# Minibinder variants against anaerobic ribonucleoside-triphosphate reductase

A methionine sits in the middle of a helical site on anaerobic ribonucleoside-triphosphate reductase from Enterobacteriaceae. With a nearby isoleucine it forms a hydrophobic patch, bordered by charged and polar side chains.

Target sequence: MTPHVMKRDGCKVPFKSERIKEAILRAAKAAGVDDADYCATVAAIVSQQMQDQSQVDINEIQTAVENQLMSGPYKQLARSYIEYRHGPRQPA

Starting binder, 78 residues: MSKEGALKLGEIIMKRAFQVFPGSPQKALNNAMEFLEDEVKMGSPYVREFAEAIERFIKRNFPKLLEEFRAFRKRLLN

Predicted starting complex, target first:
């Protein structure tokens, strides 16, 4: 069974841990953090937390990422991710 | 980013800082203080707004930590 993610606009998409990693890497680049292994580790942790669910709210995924980043060594990365998520954005 | 936007971002950051250490307000405060130190080191233009948001959160939720944070804020931003 492939998990699905419920997006803010009500659309469902297949869950892909690579999308989590890409979002973290984008925030890391914006923050000047050059540690791709850490970004992959955070993505893996969050993906494992979600792996037994058939459907996951996008907000649950993003909050789990934010908690992991705030527990880690790069506060600037956490700020960058939180700023991107909670700033203006359009539905995908 | 506007001044109001920076205050809101600081509130969200504090909410996450405390969610990581739900049984240890002191560890959560230390986490928030590390955040502010990093923002100062990076030359962030919104450090004052972040510090204000953090102080408001502490005053509302953990008033026993307020004086420790105010002392830190004074040392950091003076």
């Amino acid at each position: 069974m492939t998990p699905h993610v419920m997006k803010r606009d009500g659309c469902k998409v297949p869950f892909k841990s690579e999308r989590i990693k890409e979002a973290i890497l984008r925030a890391a680049k914006a923050a000047g953090v050059d540690d791709a292994d850490y970004c992959a580790t955070v993505a893996a942790i969050v993906s494992q937390q979600m792996q037994d669910q058939s459907q996951v709210d996008i907000n649950e995924i993003q909050t789990a990422v934010e908690n992991q980043l705030m527990s880690g060594p790069y506060k600037q990365l956490a700020r960058s991710y939180i700023e991107y998520r909670h700033g203006p954005r359009q539905p995908a | 980013m506007s001044k109001e936007g920076a205050l809101k971002l600081g509130e969200i950051i504090m909410k996450r800082a405390f969610q990581v250490f739900p049984g240890s307000p002191q560890k959560a405060l230390n986490n928030a203080m590390e955040f502010l130190e990093d923002e100062v080191k990076m030359g962030s233009p919104y450090v004052r707004e972040f510090a204000e948001a953090i102080e408001r959160f502490i005053k509302r939720n953990f008033p026993k930590l307020l004086e420790e944070f105010r002392a830190f804020r004074k040392r950091l931003l003076n």

The binder's first helix lays Leu9, Ile12 and Ile13 across this patch, the target's Met70 and Ile82, while its second helix faces the target's Lys75 and Arg79. All structures and binding outcomes here are computed, and none comes from an experiment. Each candidate is made from the current lead and compared with it, beginning with the starting binder.

## 1. I13E and N31Q

The binder's Ile13 rests on the target's Met70 and Ile82, and its Asn31, in helix 2, hydrogen-bonds to Lys75 and the backbone of Met70. With glutamate at 13 and glutamine at 31, computed binding goes down. The candidate cannot be placed reliably on the target. A charge on the hydrophobic patch is a plausible cause, but the longer amide could also spoil the hydrogen bonds.

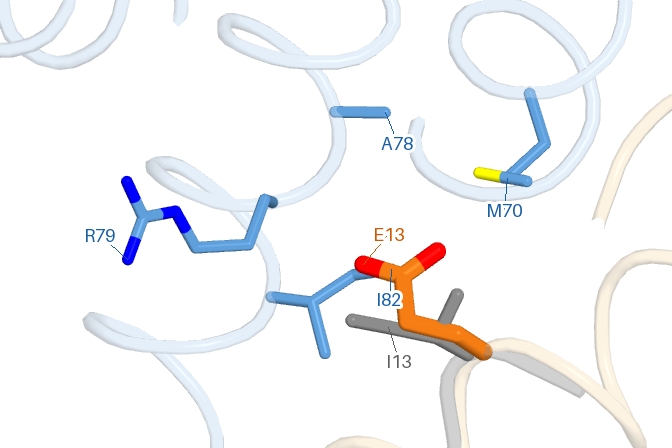
I13E, with the variant laid onto the earlier pose, shows the old side chain in gray, the new one in orange and the target's Met70, Ala78, Arg79 and Ile82 in blue. These views use one predicted model apiece and draw its polar contacts as dashes; the text goes by what most predictions agree on, which may be fewer bonds.

## 2. R16Y

Tyrosine replaces Arg16 of helix 1, which lies along the target's Thr63, Glu66 and Met70 and forms a salt bridge with Glu66, close to the like charge of Arg85. The predicted effect is negative, and no dependable bound structure emerges. Losing the salt bridge probably outweighs any relief from repulsion.

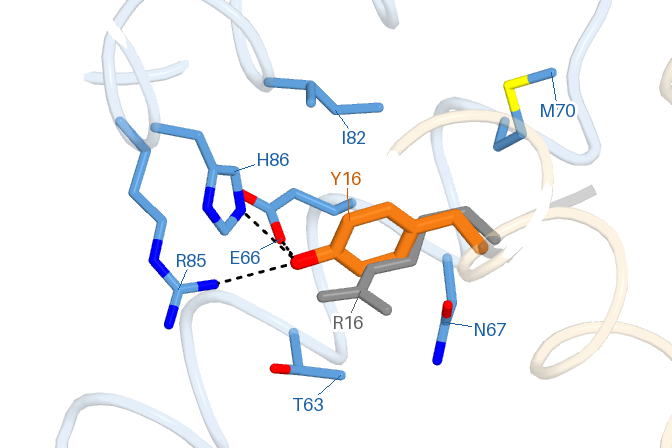
R16Y is shown among target residues including Thr63, Glu66, Met70 and Arg85.

## 3. L9I and V20A

Both mutations are in helix 1, where Leu9 touches the target's Arg79, Ile82 and Glu83, and Val20 touches Asn67 and Ser71. Predicted affinity rises, making this candidate the current lead. Ile9 now meets Ile82 and His86, while Ala20 sits against Met70 and Ser71. The binder's Glu34 also gains packing against Lys75. The reshaped side chains may seat the helix better, though neither mutation can be credited alone.

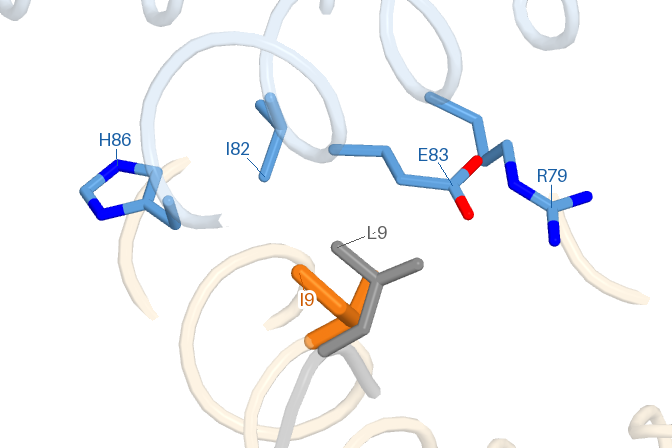
L9I appears beside the target's Arg79, Ile82, Glu83 and His86.

## 4. A17V and E39W

Ala17 in helix 1 only grazes the target's Met70, and Glu39 in helix 2 lies against Arg79 in a salt bridge. With valine and tryptophan in their places, the binder is predicted to bind much more weakly. Val17 reaches Met70, and Trp39 rests on Arg79 and hydrogen-bonds to Glu83. However, the salt bridge is gone, as is the bond from the binder's Asn31 to the Met70 backbone. Lost charge pairing, crowding near Met70 or both could be responsible.

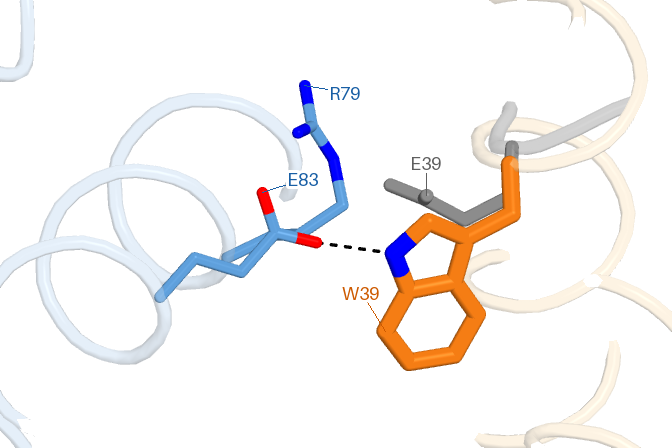
E39W is drawn with the target's Arg79 and Glu83, with the old binder laid onto the new pose.

## 5. D38S

Serine takes the place of Asp38, a helix 2 residue that leans on the target's Lys75. Computed binding goes up, and the current lead now carries L9I, V20A and D38S. Ser38 keeps the contact, while the binder's Glu34 eases away from Lys75. The contacts leave the gain unexplained. Since the aspartate makes no salt bridge, one possibility is that a neutral group costs less to shield from water here.

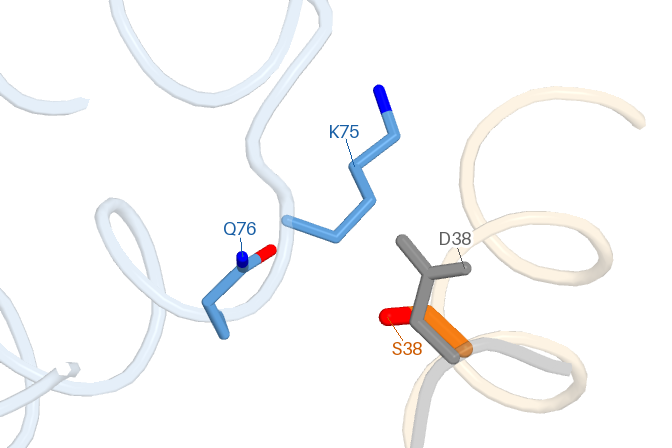
D38S is shown next to the target's Lys75 and Gln76.

## 6. I13W

The binder's Ile13, seated on the target's Met70 and Ile82, becomes tryptophan. Predicted affinity stays about the same, so the current lead keeps isoleucine. The indole retains both contacts and extends to Lys75, Ala78 and Arg79, but packing is lost elsewhere, including between the binder's Ile9 and the target's His86. There seems to be room for a large hydrophobic group, with gains and losses cancelling.

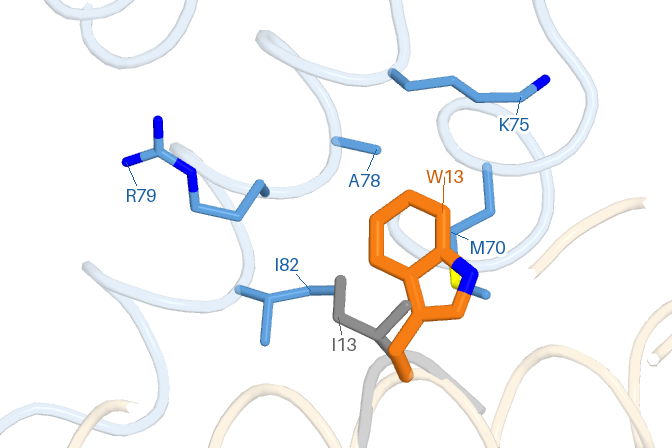
I13W faces the target's Met70, Lys75, Ala78, Arg79 and Ile82.

## 7. E34A

This mutation trims Glu34 of helix 2, which forms a salt bridge with the target's Lys75 in the starting binder but only brushes it in the current lead. Computed binding is essentially unchanged, and the mutation is not carried forward. Ala34 is just as marginal a contact, suggesting that the carboxylate contributes little by this stage.

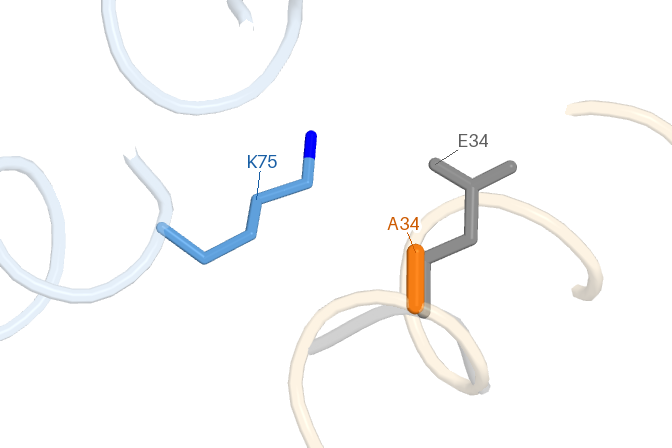
E34A is pictured with the target's Lys75.

## 8. M1E and E39D

Met1, in the binder's N-terminal loop, scarcely reaches the target's Glu83, while Glu39 packs and pairs with Arg79. The predicted effect of the two mutations is strongly negative. Glu1 brings a negative charge close to Glu83, and Asp39 still makes the salt bridge. Repulsion at the terminus is a reasonable explanation, although the shorter aspartate may also hold Arg79 in a poorer geometry.

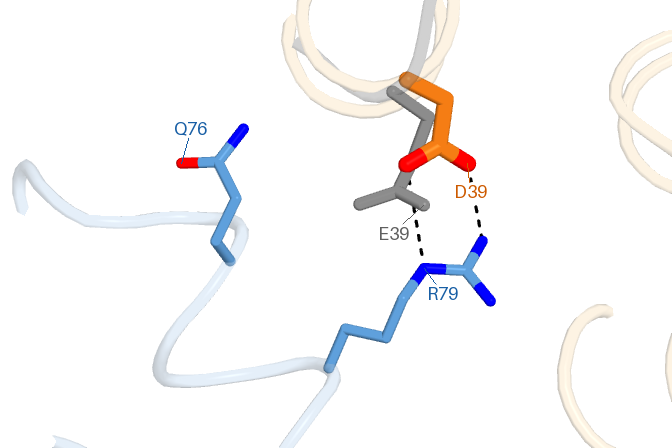
E39D is shown near the target's Gln76 and Arg79.

## 9. I9K and A20I

In helix 1, lysine replaces Ile9, which contacts the target's Ile82 and His86, and isoleucine replaces Ala20, which contacts Ser71. Predicted affinity falls sharply, and the binder's position on the target becomes uncertain. Lysine may put a charge against hydrophobic Ile82, and isoleucine may be too bulky beside Ser71. Their effects cannot be separated.

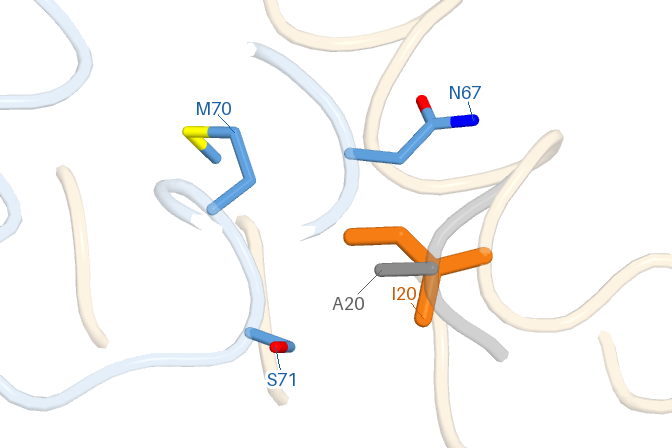
A20I appears with the target's Asn67, Met70 and Ser71.

## 10. Q19E

Gln19 of helix 1 lies at the rim of the interface, in glancing contact with the target's Thr63 and Asn67. When it becomes glutamate, computed binding goes down. Glu19 has the same faint contacts, so they offer no explanation. A longer-range effect of the added charge, perhaps repulsion from the target's Glu66, is possible.

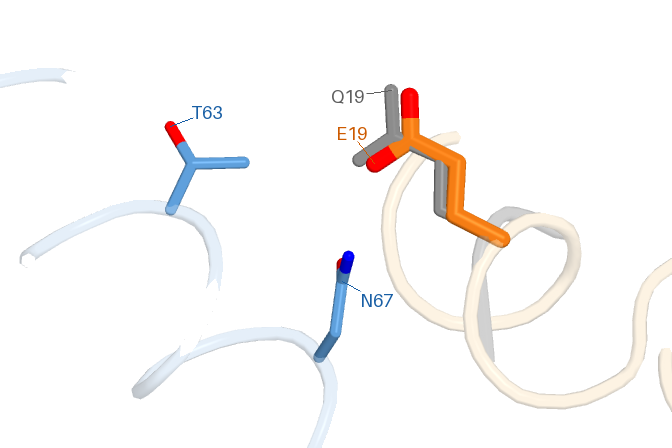
Q19E is drawn alongside the target's Thr63 and Asn67.

## 11. I12Y

Ile12 in helix 1 nestles against the target's Ile82 and His86. The tyrosine variant is predicted to bind far more weakly. Tyr12 keeps those contacts and adds hydrogen bonds to Glu66 and Arg85, yet the binder's Ile9 and Ile13 both lose their hold on Ile82. The larger ring probably props the helix off the hydrophobic patch, a cost that the new hydrogen bonds do not repay.

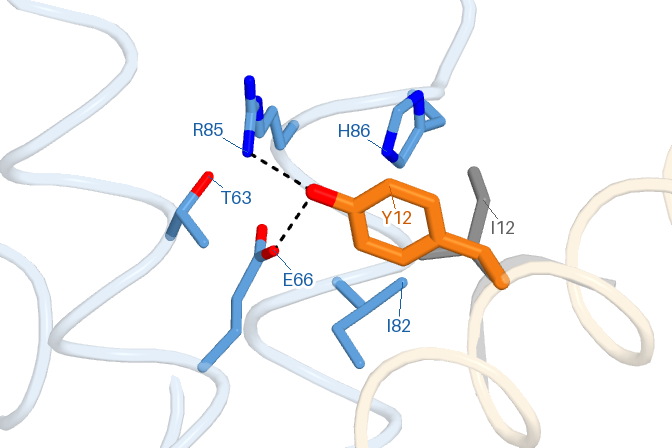
I12Y is shown amid the target's Thr63, Glu66, Ile82, Arg85 and His86.

## 12. F35Y and S38G

On helix 2, Phe35 lies against the target's Lys75 and Arg79, and Ser38 touches Lys75. Changing them to tyrosine and glycine has a negative predicted effect. Tyr35 keeps the same partners, but Gly38 makes no lasting contact, and the binder's Glu39 loses its packing against Arg79. Glycine may loosen the helix, or the added hydroxyl may be awkward to bury.

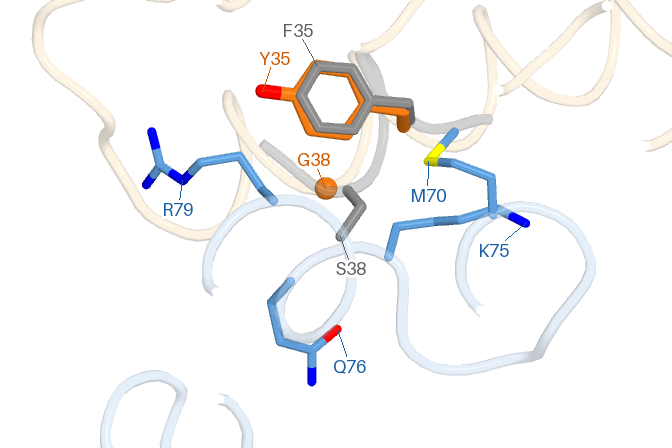
F35Y and S38G are pictured with the target's Met70, Lys75, Gln76 and Arg79.

## 13. M14A and A28G

Met14 in helix 1 shrinks to alanine, and Ala28 in helix 2 to glycine. Neither original residue touches the target consistently. Predicted affinity rises greatly, and both mutations join the current lead. The new residues also stay off the target, while the binder's Phe35 trades contact with Lys75 for contact with Met70. Direct contacts cannot explain a gain this large. Smaller residues may let the helices settle differently and bring Phe35 onto the hydrophobic patch, but which mutation matters is unresolved.

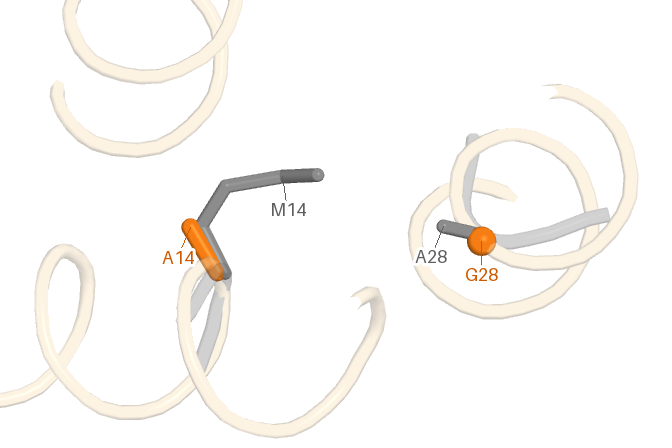
M14A and A28G are shown with no target residue near enough to draw.

## 14. I9Y and I13V

In the current lead, Ile9 touches the target's Ile82, Glu83 and His86, and Ile13 spans Met70 and Ile82. With tyrosine at 9 and valine at 13, computed binding goes down steeply. Tyr9 retains Glu83 and His86 and Val13 retains Met70, but neither holds Ile82. As with I12Y, lost packing around that residue is the likely cost.

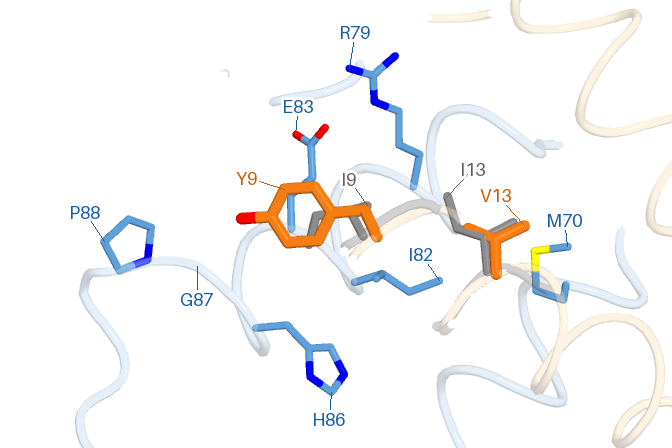
I9Y and I13V appear with target residues including Met70, Ile82, Glu83 and His86.

## 15. A17M

Methionine replaces the binder's Ala17, which makes only the lightest contact with the target's Met70. Predicted affinity falls by a wide margin. Met17 presses on Met70, but the binder's Phe35 loses Met70, Ile9 loses Ile82, and Lys8 loses a hydrogen bond to the His86 backbone. The longer side chain seems to act as a wedge, which would also fit the result for the candidate containing A17V.

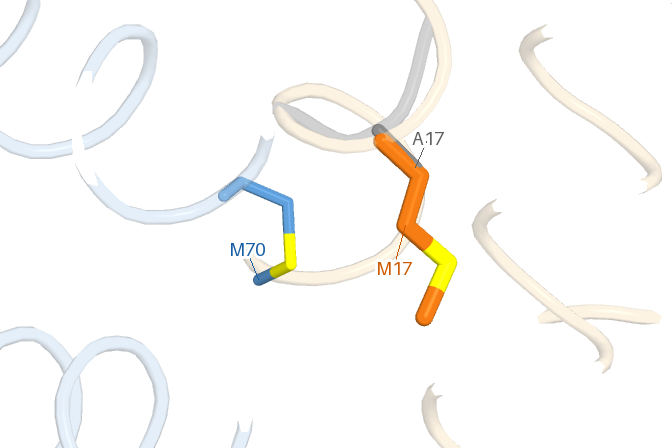
A17M is shown beside the target's Met70.

## 16. F21Q and F35E

Phe21, in the loop after helix 1, rests on the target's Ser71, and Phe35 sits against Met70 and Arg79. With glutamine and glutamate replacing these rings, the candidate is predicted to bind much more weakly. Its bound arrangement is too uncertain to assign contacts. Removing the aromatic groups probably strips hydrophobic cover from the site and may also destabilize the binder's fold.

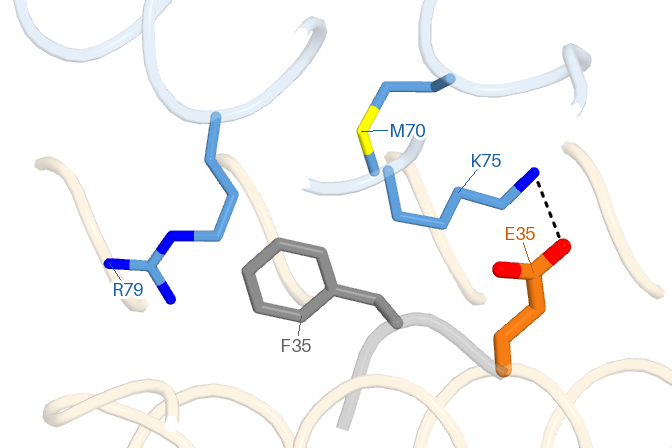
F35E is drawn with the target's Met70, Lys75 and Arg79.

## What the target wants from a binder

The best design overall is candidate 13, which carries L9I, M14A, V20A, A28G and D38S. It is predicted to bind far more tightly than the starting binder, and its interface is modelled with confidence.

Final sequence: MSKEGALKIGEIIAKRAFQAFPGSPQKGLNNAMEFLESEVKMGSPYVREFAEAIERFIKRNFPKLLEEFRAFRKRLLN

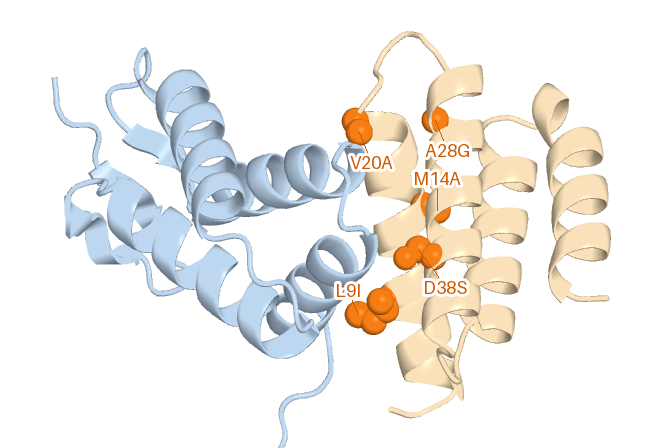
The whole final complex is shown with the target in pale blue, the binder in pale orange and the side chains that differ from the start as orange spheres.

The predictions favor close hydrophobic cover of the target's Met70 and Ile82, supplied by isoleucines at binder positions 9, 12 and 13 and phenylalanine at 35. Position 13 also accepts tryptophan, without benefit. Around this center, the favored binder pairs Arg16 with the target's Glu66 and Glu39 with its Arg79. The binder's Asn31 and Lys8 hydrogen-bond to the target's backbone, and its Phe21 and Phe50 rest on Ser71 and Arg79, respectively.

Small residues are favored elsewhere on the binder: alanine at 17 and serine at 38 and, on the evidence of paired mutations only, alanine at 14 and 20 and glycine at 28.

The predictions argue against added bulk at binder positions 12 and 17 and against glutamate at 19. Paired mutations also suggest avoiding charges at 9, 13 and 35, and an acidic residue near the target's Glu83. Above all, they favor preserving the packing around Met70 and Ile82 over adding contacts that disturb it.